# Reading a nanobody interface with CopC

The nanobody covers a patch of strands and loops on copper resistance protein CopC from Methylobacteriaceae, where small nonpolar residues lie beside acidic side chains and histidines. All structures and binding outcomes here are computed estimates, not measurements.

Target sequence: MRFLLRPVALAAVLAFASPSLAAGPNGGQTTVADGHPIEFVATDTGVTFFVTGEDGKPAETAGLSAKAFVQAGGKTETLTLKPAAPNKLVADLKAPMPSGAKVVLSTKVHGHNIQARFEKQ

Starting nanobody: QWQLVESGGGLVQAGGSLRLSCTASGFTFSDYLVGWYRQTAGNEREWVAFILRNGTTLYADSVKGRFTISRDNAKNTVYLQMNSLKPEDTAVYYCATFRGRPNYRKSWGQGTPVTVSS

Predicted complex (target, then binder):
Amino acid sequence: MRFLLRPVALAAVLAFASPSLAAGPNGGQTTVADGHPIEFVATDTGVTFFVTGEDGKPAETAGLSAKAFVQAGGKTETLTLKPAAPNKLVADLKAPMPSGAKVVLSTKVHGHNIQARFEKQ
Amino acid sequence: QWQLVESGGGLVQAGGSLRLSCTASGFTFSDYLVGWYRQTAGNEREWVAFILRNGTTLYADSVKGRFTISRDNAKNTVYLQMNSLKPEDTAVYYCATFRGRPNYRKSWGQGTPVTVSS
Repeated sequence: MRFLLRPVALAAVLAFASPSLAAGPNGGQTTVADGHPIEFVATDTGVTFFVTGEDGKPAETAGLSAKAFVQAGGKTETLTLKPAAPNKLVADLKAPMPSGAKVVLSTKVHGHNIQARFEKQ
Repeated sequence: QWQLVESGGGLVQAGGSLRLSCTASGFTFSDYLVGWYRQTAGNEREWVAFILRNGTTLYADSVKGRFTISRDNAKNTVYLQMNSLKPEDTAVYYCATFRGRPNYRKSWGQGTPVTVSS
């Protein structure tokens, strides 16, 4: 059970390179996953992912199924994300996410698998 | 047949500049977003710069202020101007587009090697 989550999702990120990140317009971190700019914002009580389309406009998230895998302190947690209009994927946190946590968003947008990697500041 | 051809890589001293080019054939770049990625040995490809269909540009923080992406629709070509190069910019650079057929796949060229010597 440990091996299914740890070596596939997060070990490859740590072993080879830090994700490419840029400052985002909502105070978070932006990366590009499969041609989609995605911004990750975390507060003490929740996380938000803002999804941008290839045309530079918000991409609708209604009907998407999404998860975030969070690795911190040698542990991996799975967050089930819910869409929030128009282009957000959100989840509540039971406790603040620690700095240095590795975060992988996994979702399917328009039939394409998207995995976006972030590092909580 | 859709093809991407990268060119302009080479050996350059730290602090120097290179301009990479990516020319498409078989399709028109203005209909697709285009990105530059780079890869060092044993690592996954990482995105470097993107230009969206509406002209919005994005840069990874590691290159922001040093690299500029631009598009020339008349020449069906995307450029990456790389200034103030550092040894850590050493990689194979790939141009990619995301609206290839049949399944919205990422299409890559063969890549153009860039070596930045100290």

Numbering is sequential along each chain, not by an antibody scheme. Each trial alters the baseline, the best binder so far, and is compared with it.

## G100S

G100 in CDR3 has no lasting target contact. What does serine do here?

Prediction: Predicted affinity increases, and G100S enters the baseline. S100 hydrogen-bonds to target E54 through both backbone and side chain and rests against target H110. These gains probably outweigh the lost salt bridge between binder E44 and target R117.

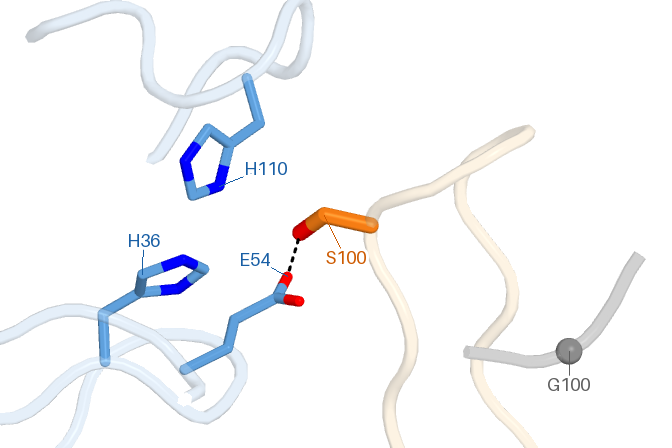
G100S, with the old binder overlaid on the new pose, shows the old residue in gray, the new in orange, and target H36, E54 and H110 in blue. Here and below, any dashes link polar atoms that lie close in one sampled model; some don't hold up in repeat predictions, and the text doesn't count them.

## L33Y/Y59F

L33 in CDR1 lies against target G35 and E54, while Y59 in CDR2 grazes target A22. How does this pair fare?

Prediction: Predicted affinity decreases, so the baseline stays. Y33 keeps leucine's contacts and adds a hydrogen bond to the target's G35 backbone, while F59 remains peripheral. The contacts do not explain the decline, though position 33 may accommodate bulk poorly.

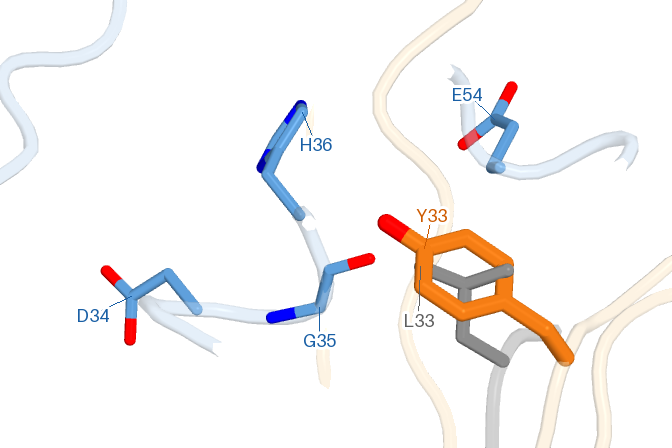
L33Y is shown beside target D34, G35, H36 and E54.

## R53I/Y104R

R53 in CDR2 contacts target E54 and D55, sharing a backbone hydrogen bond with the former. Y104 in CDR3 leans on target H112. What follows from replacing both?

Prediction: Predicted affinity decreases sharply, and neither substitution is kept. The binder cannot be placed reliably, leaving its contacts unknown. Losing a positive charge beside the acidic loop, or the ring against target H112, could be responsible.

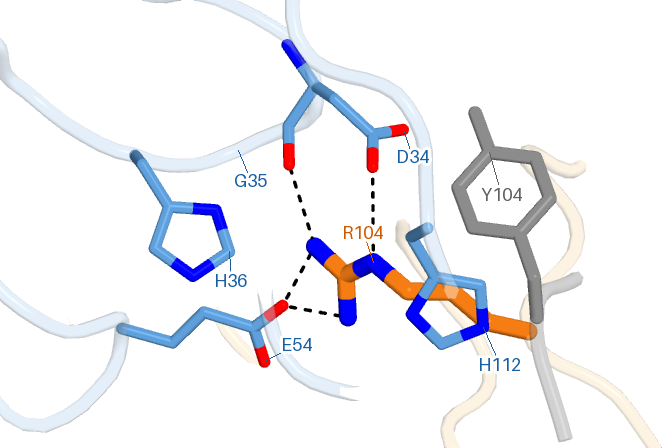
Y104R appears with target D34, G35, H36, E54 and H112.

## Y32F/V34A

Neither Y32 nor V34 in CDR1 consistently touches the target. Does trimming them matter?

Prediction: The pair increases predicted affinity and joins the baseline. F32 and A34 also lack steady target contacts, so any explanation is indirect, perhaps a change in how CDR1 settles.

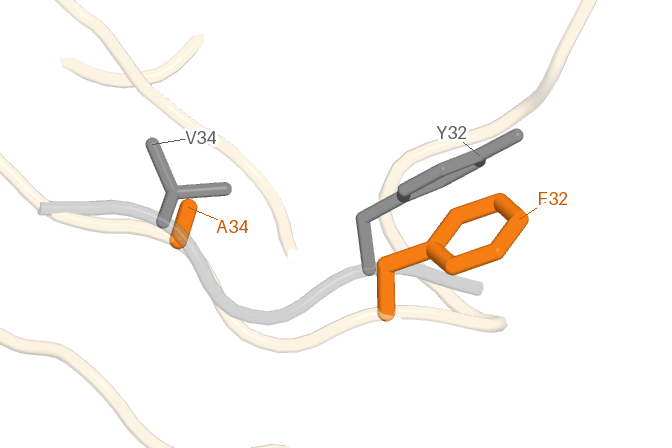
Y32F/V34A is shown with no target residue near enough to draw.

## R53N/Y104H

Binder R53 now also forms a salt bridge with target E54, and binder Y104 still meets target H112. Can asparagine and histidine stand in?

Prediction: A large decrease in predicted affinity leaves the baseline unchanged. N53 retains only the backbone bond. H104 touches target H112 and hydrogen-bonds to target E54, but binder S100 loses its bonds to that glutamate. A poorer hold on the acidic loop is the likely cost.

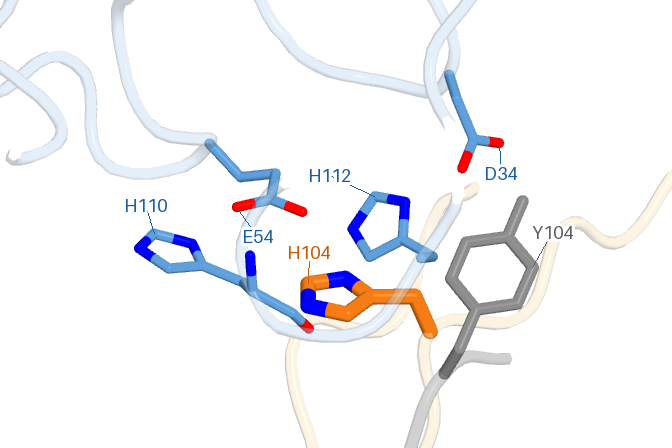
Y104H is drawn among target D34, E54, H110 and H112.

## F98W/Y104F

In CDR3, F98 covers target D34 and G35, and Y104 adjoins target H112. What happens with different aromatic rings?

Prediction: Modelled affinity decreases, and the pair is dropped. Both new rings keep the same partners, so the contacts offer no explanation. Ring size or the missing hydroxyl may matter.

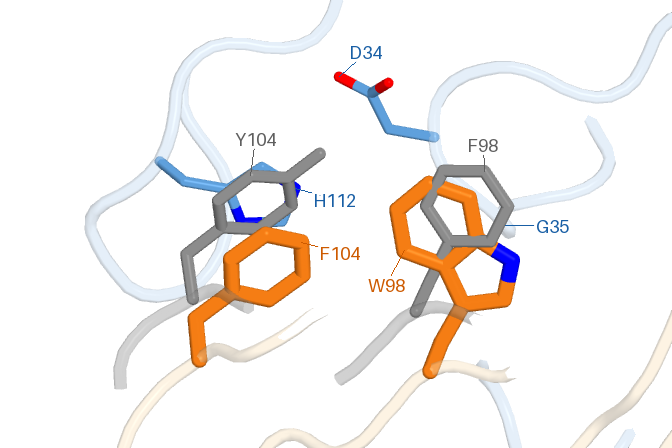
F98W/Y104F is shown with target D34, G35 and H112.

## F98Y

What if binder F98, lying over target D34 and G35, simply gains a hydroxyl?

Prediction: Predicted affinity decreases, so phenylalanine stays. Y98 touches the same residues, while binder R101 stops nestling against target H110. The hydroxyl may be costly to accommodate without a hydrogen-bond partner on the target.

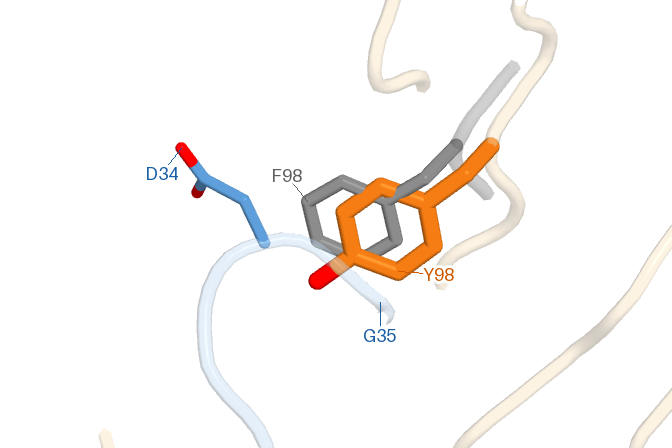
F98Y appears beside target D34 and G35.

## R53Y/R101Y

Binder R53 lies along target E54 and D55, pairing with the glutamate's charge. R101 in CDR3 touches and hydrogen-bonds to target H110. How do tyrosines compare?

Prediction: They decrease predicted affinity and are set aside. Y53 preserves the backbone bond and packing but cannot form the salt bridge, and Y101 has no stable partner. Removing positive charge near an acidic surface plausibly contributes.

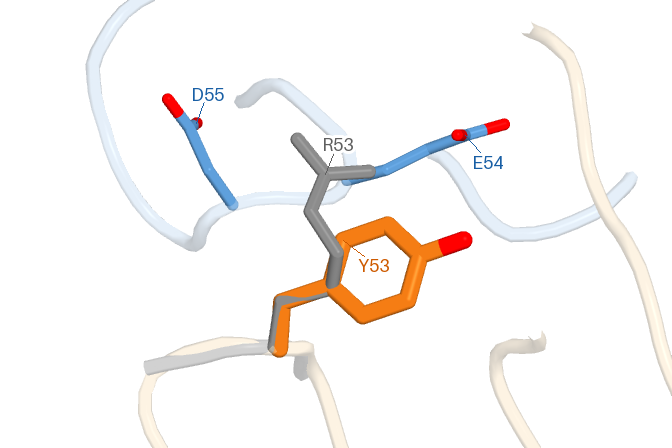
R53Y is drawn with target E54 and D55.

## Y59R/S100G

Binder Y59 skims target A22, while binder S100 bonds to target E54 and touches target H110. What is the effect of changing both?

Prediction: Computed affinity decreases, and the baseline holds. R59 stays marginal, and G100 keeps only the backbone bond to target E54. Losing serine's side chain is the likely cause, consistent with the G100S trial.

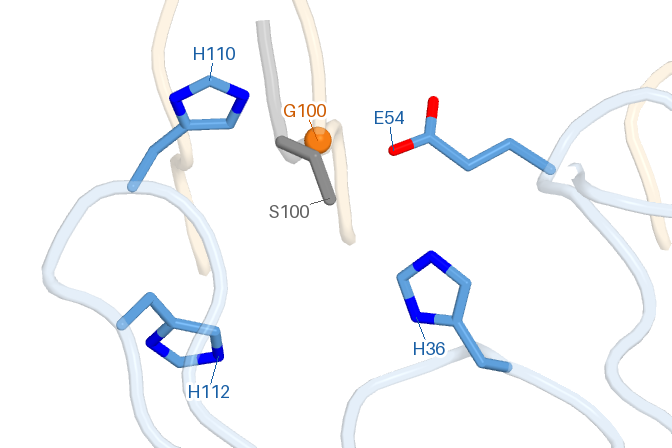
S100G is shown near target H36, E54, H110 and H112.

## L33V/S100R/R101Q

Binder L33 contacts target G35 and E54. In CDR3, S100 bonds to target E54, and R101 to target H110. Where does this combination lead?

Prediction: Predicted affinity increases, and all three substitutions carry forward. R100 forms a salt bridge with target E54 and a hydrogen bond to the target's D34 backbone, which binder Y104 now also engages. V33 touches only target E54, and Q101 disengages. Arginine's reach and charge may drive the gain, but its effect is not isolated.

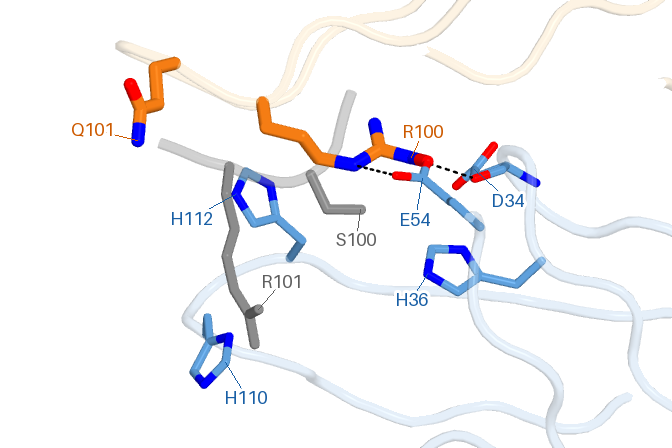
S100R/R101Q appears with target D34, H36, E54, H110 and H112.

## F50H/N54S/L58V

In CDR2, F50 covers target V32 and G35, N54 hydrogen-bonds to the target's D55 backbone, and L58 meets target P37. What do smaller side chains bring?

Prediction: Predicted affinity decreases steeply, and the variant is discarded. The binder adopts a different pose, with H50 bonding to the target's K94 backbone and touching target P96, V58 against target K94, and S54 unengaged. The original site probably depends on the CDR2 contacts removed together here.

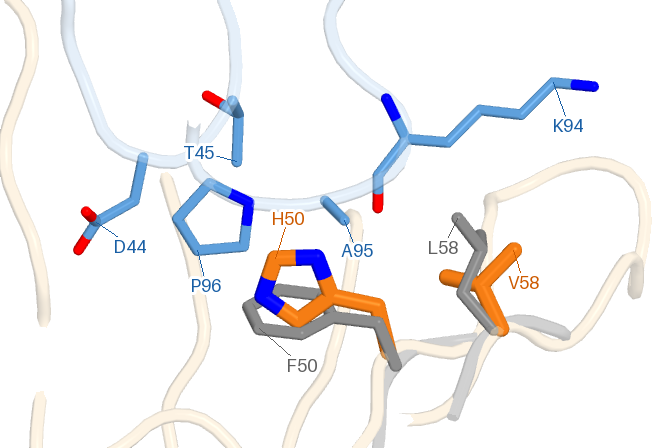
F50H/L58V is shown near target K94, A95 and P96, with the old binder overlaid on the new pose.

## V33R

V33 in CDR1 sits against target E54. How does arginine fare beside this acid?

Prediction: Predicted affinity decreases greatly, so valine remains. R33 gains a salt bridge with target E54 and hydrogen bonds to the target backbone at D34 and G35, so the contacts alone would mislead. Crowding or burying a long, charged side chain may cost more than these bonds return.

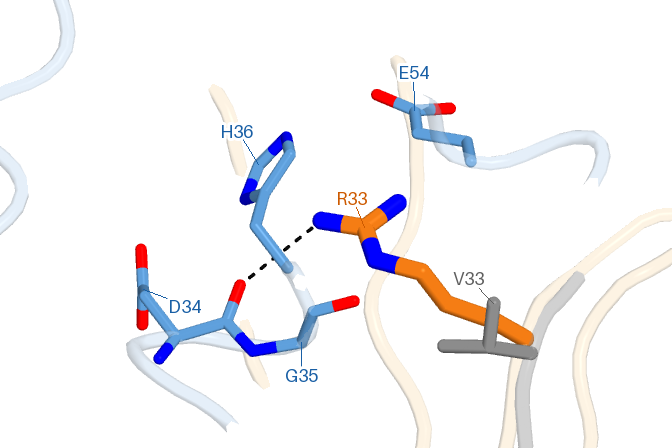
V33R is drawn beside target D34, G35, H36 and E54.

## L52T/L58I/R100G

In CDR2, L52 and L58 touch target P37, with L52 also reaching target G56. Binder R100 links target D34 and E54. What results from these substitutions?

Prediction: There is a large decrease in predicted affinity, and none is retained. I58 still meets target P37, but T52 keeps only target G56. G100 merely brushes target E54, and binder Y104 loses its bond to target D34. Both nonpolar and polar losses probably contribute.

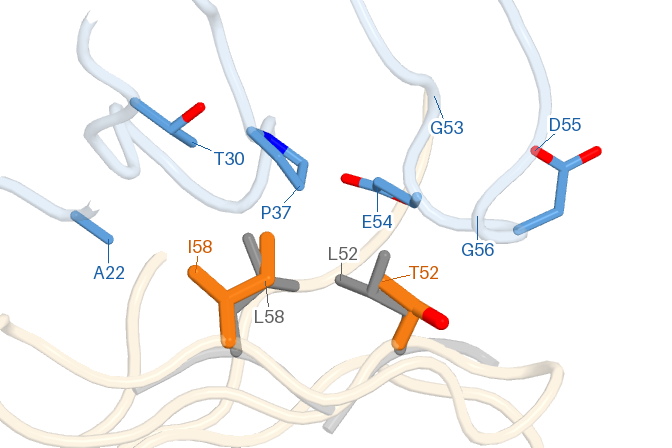
L52T/L58I is shown with nearby target residues, including P37 and G56.

## N54Q/R100K/Y104R

Binder N54 bonds to the target's D55 backbone. Binder R100 and Y104 bond to the target's D34 backbone and contact target E54 and H112, respectively. Can other polar residues serve?

Prediction: Expected affinity decreases markedly, leaving the baseline in place. Q54 scarcely reaches target D55, K100 and R104 make no lasting contact, and binder K106 loses its salt bridge with target D34. Positive charge alone seems insufficient without suitable geometry.

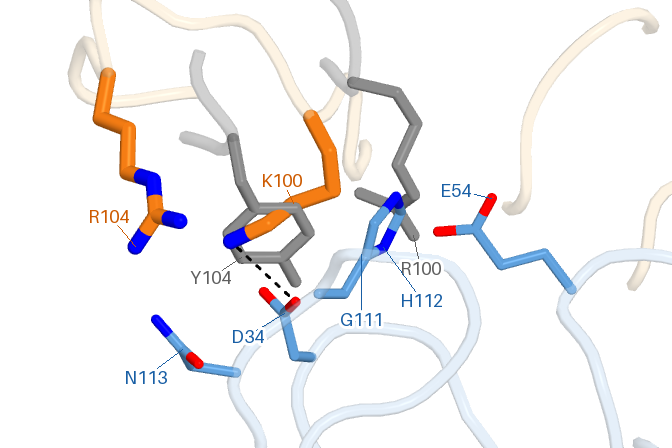
R100K/Y104R appears near target D34, E54 and H112, with the old binder overlaid on the new pose.

## F50N

The ring of binder F50 rests on target V32 and G35. What does a small amide do there?

Prediction: This substitution alone strongly decreases predicted affinity, and F50 stays. No dependable pose emerges. Asparagine presumably cannot replace a broad nonpolar face over valine and glycine.

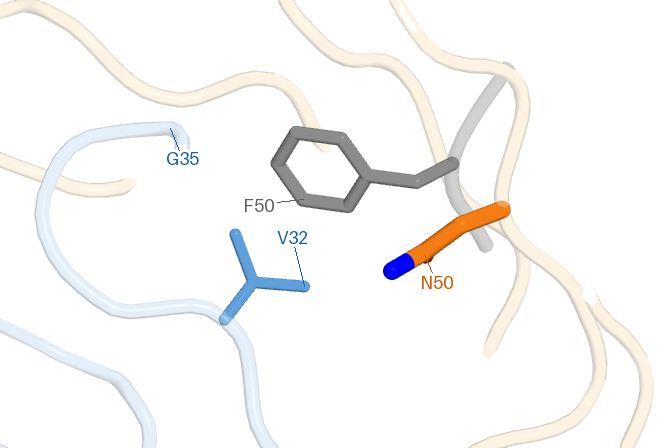
F50N is drawn with target V32 and G35.

## N54Q/F98I

Binder N54 contacts target D55 and G56, bonding to the former's backbone, while binder F98 covers target D34 and G35. How do a longer amide and a branched side chain compare?

Prediction: Predicted affinity decreases, and the baseline stands. Q54 only rests against target D55, and I98 loses target G35. Bonds around target D34 rearrange, with binder R100 replacing binder K106 as its salt-bridge partner. A looser fit against both target loops may explain the result.

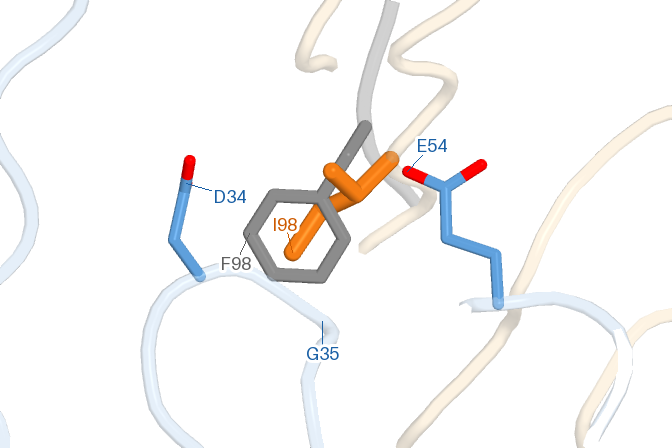
F98I is shown beside target D34, G35 and E54.

## The resulting design

The overall best design carries Y32F/L33V/V34A/G100R/R101Q. Its predicted affinity is far above that of the start, and its interface is modelled with confidence.

Final sequence: QWQLVESGGGLVQAGGSLRLSCTASGFTFSDFVAGWYRQTAGNEREWVAFILRNGTTLYADSVKGRFTISRDNAKNTVYLQMNSLKPEDTAVYYCATFRRQPNYRKSWGQGTPVTVSS

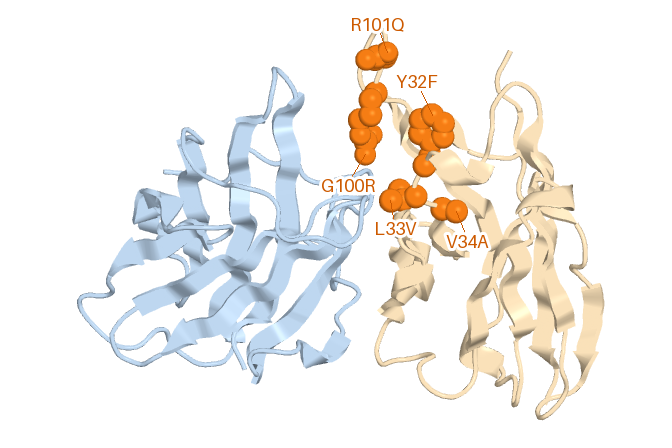
The whole final complex shows the target in pale blue and the binder in pale orange, with side chains that differ from the start as orange spheres.

## What CopC wants from a binder

The predictions favor phenylalanine at binder positions 50 and 98, covering the target surface around V32, D34 and G35. Leucines at binder 52 and 58 suit target P37, although they are varied only in combinations. In the binder framework, W47 lies along target S20, T31 and V32, flanked by contacts from binder E44, E46 and D61, all untested by substitution.

Around the acidic loops, the favored design has binder R53 and R100 pairing with target E54, binder N54 bonding to the target's D55 backbone, and binder Y104 spanning target D34 and H112. A compact nonpolar residue appears best at binder 33, alongside F32 and A34.

The predictions argue against bulky or charged residues at binder 33, polar replacements at 50, and basic replacements at 104, the last judged only from combinations. Extra hydrogen bonds and charges appear useful only where the side chain also fits.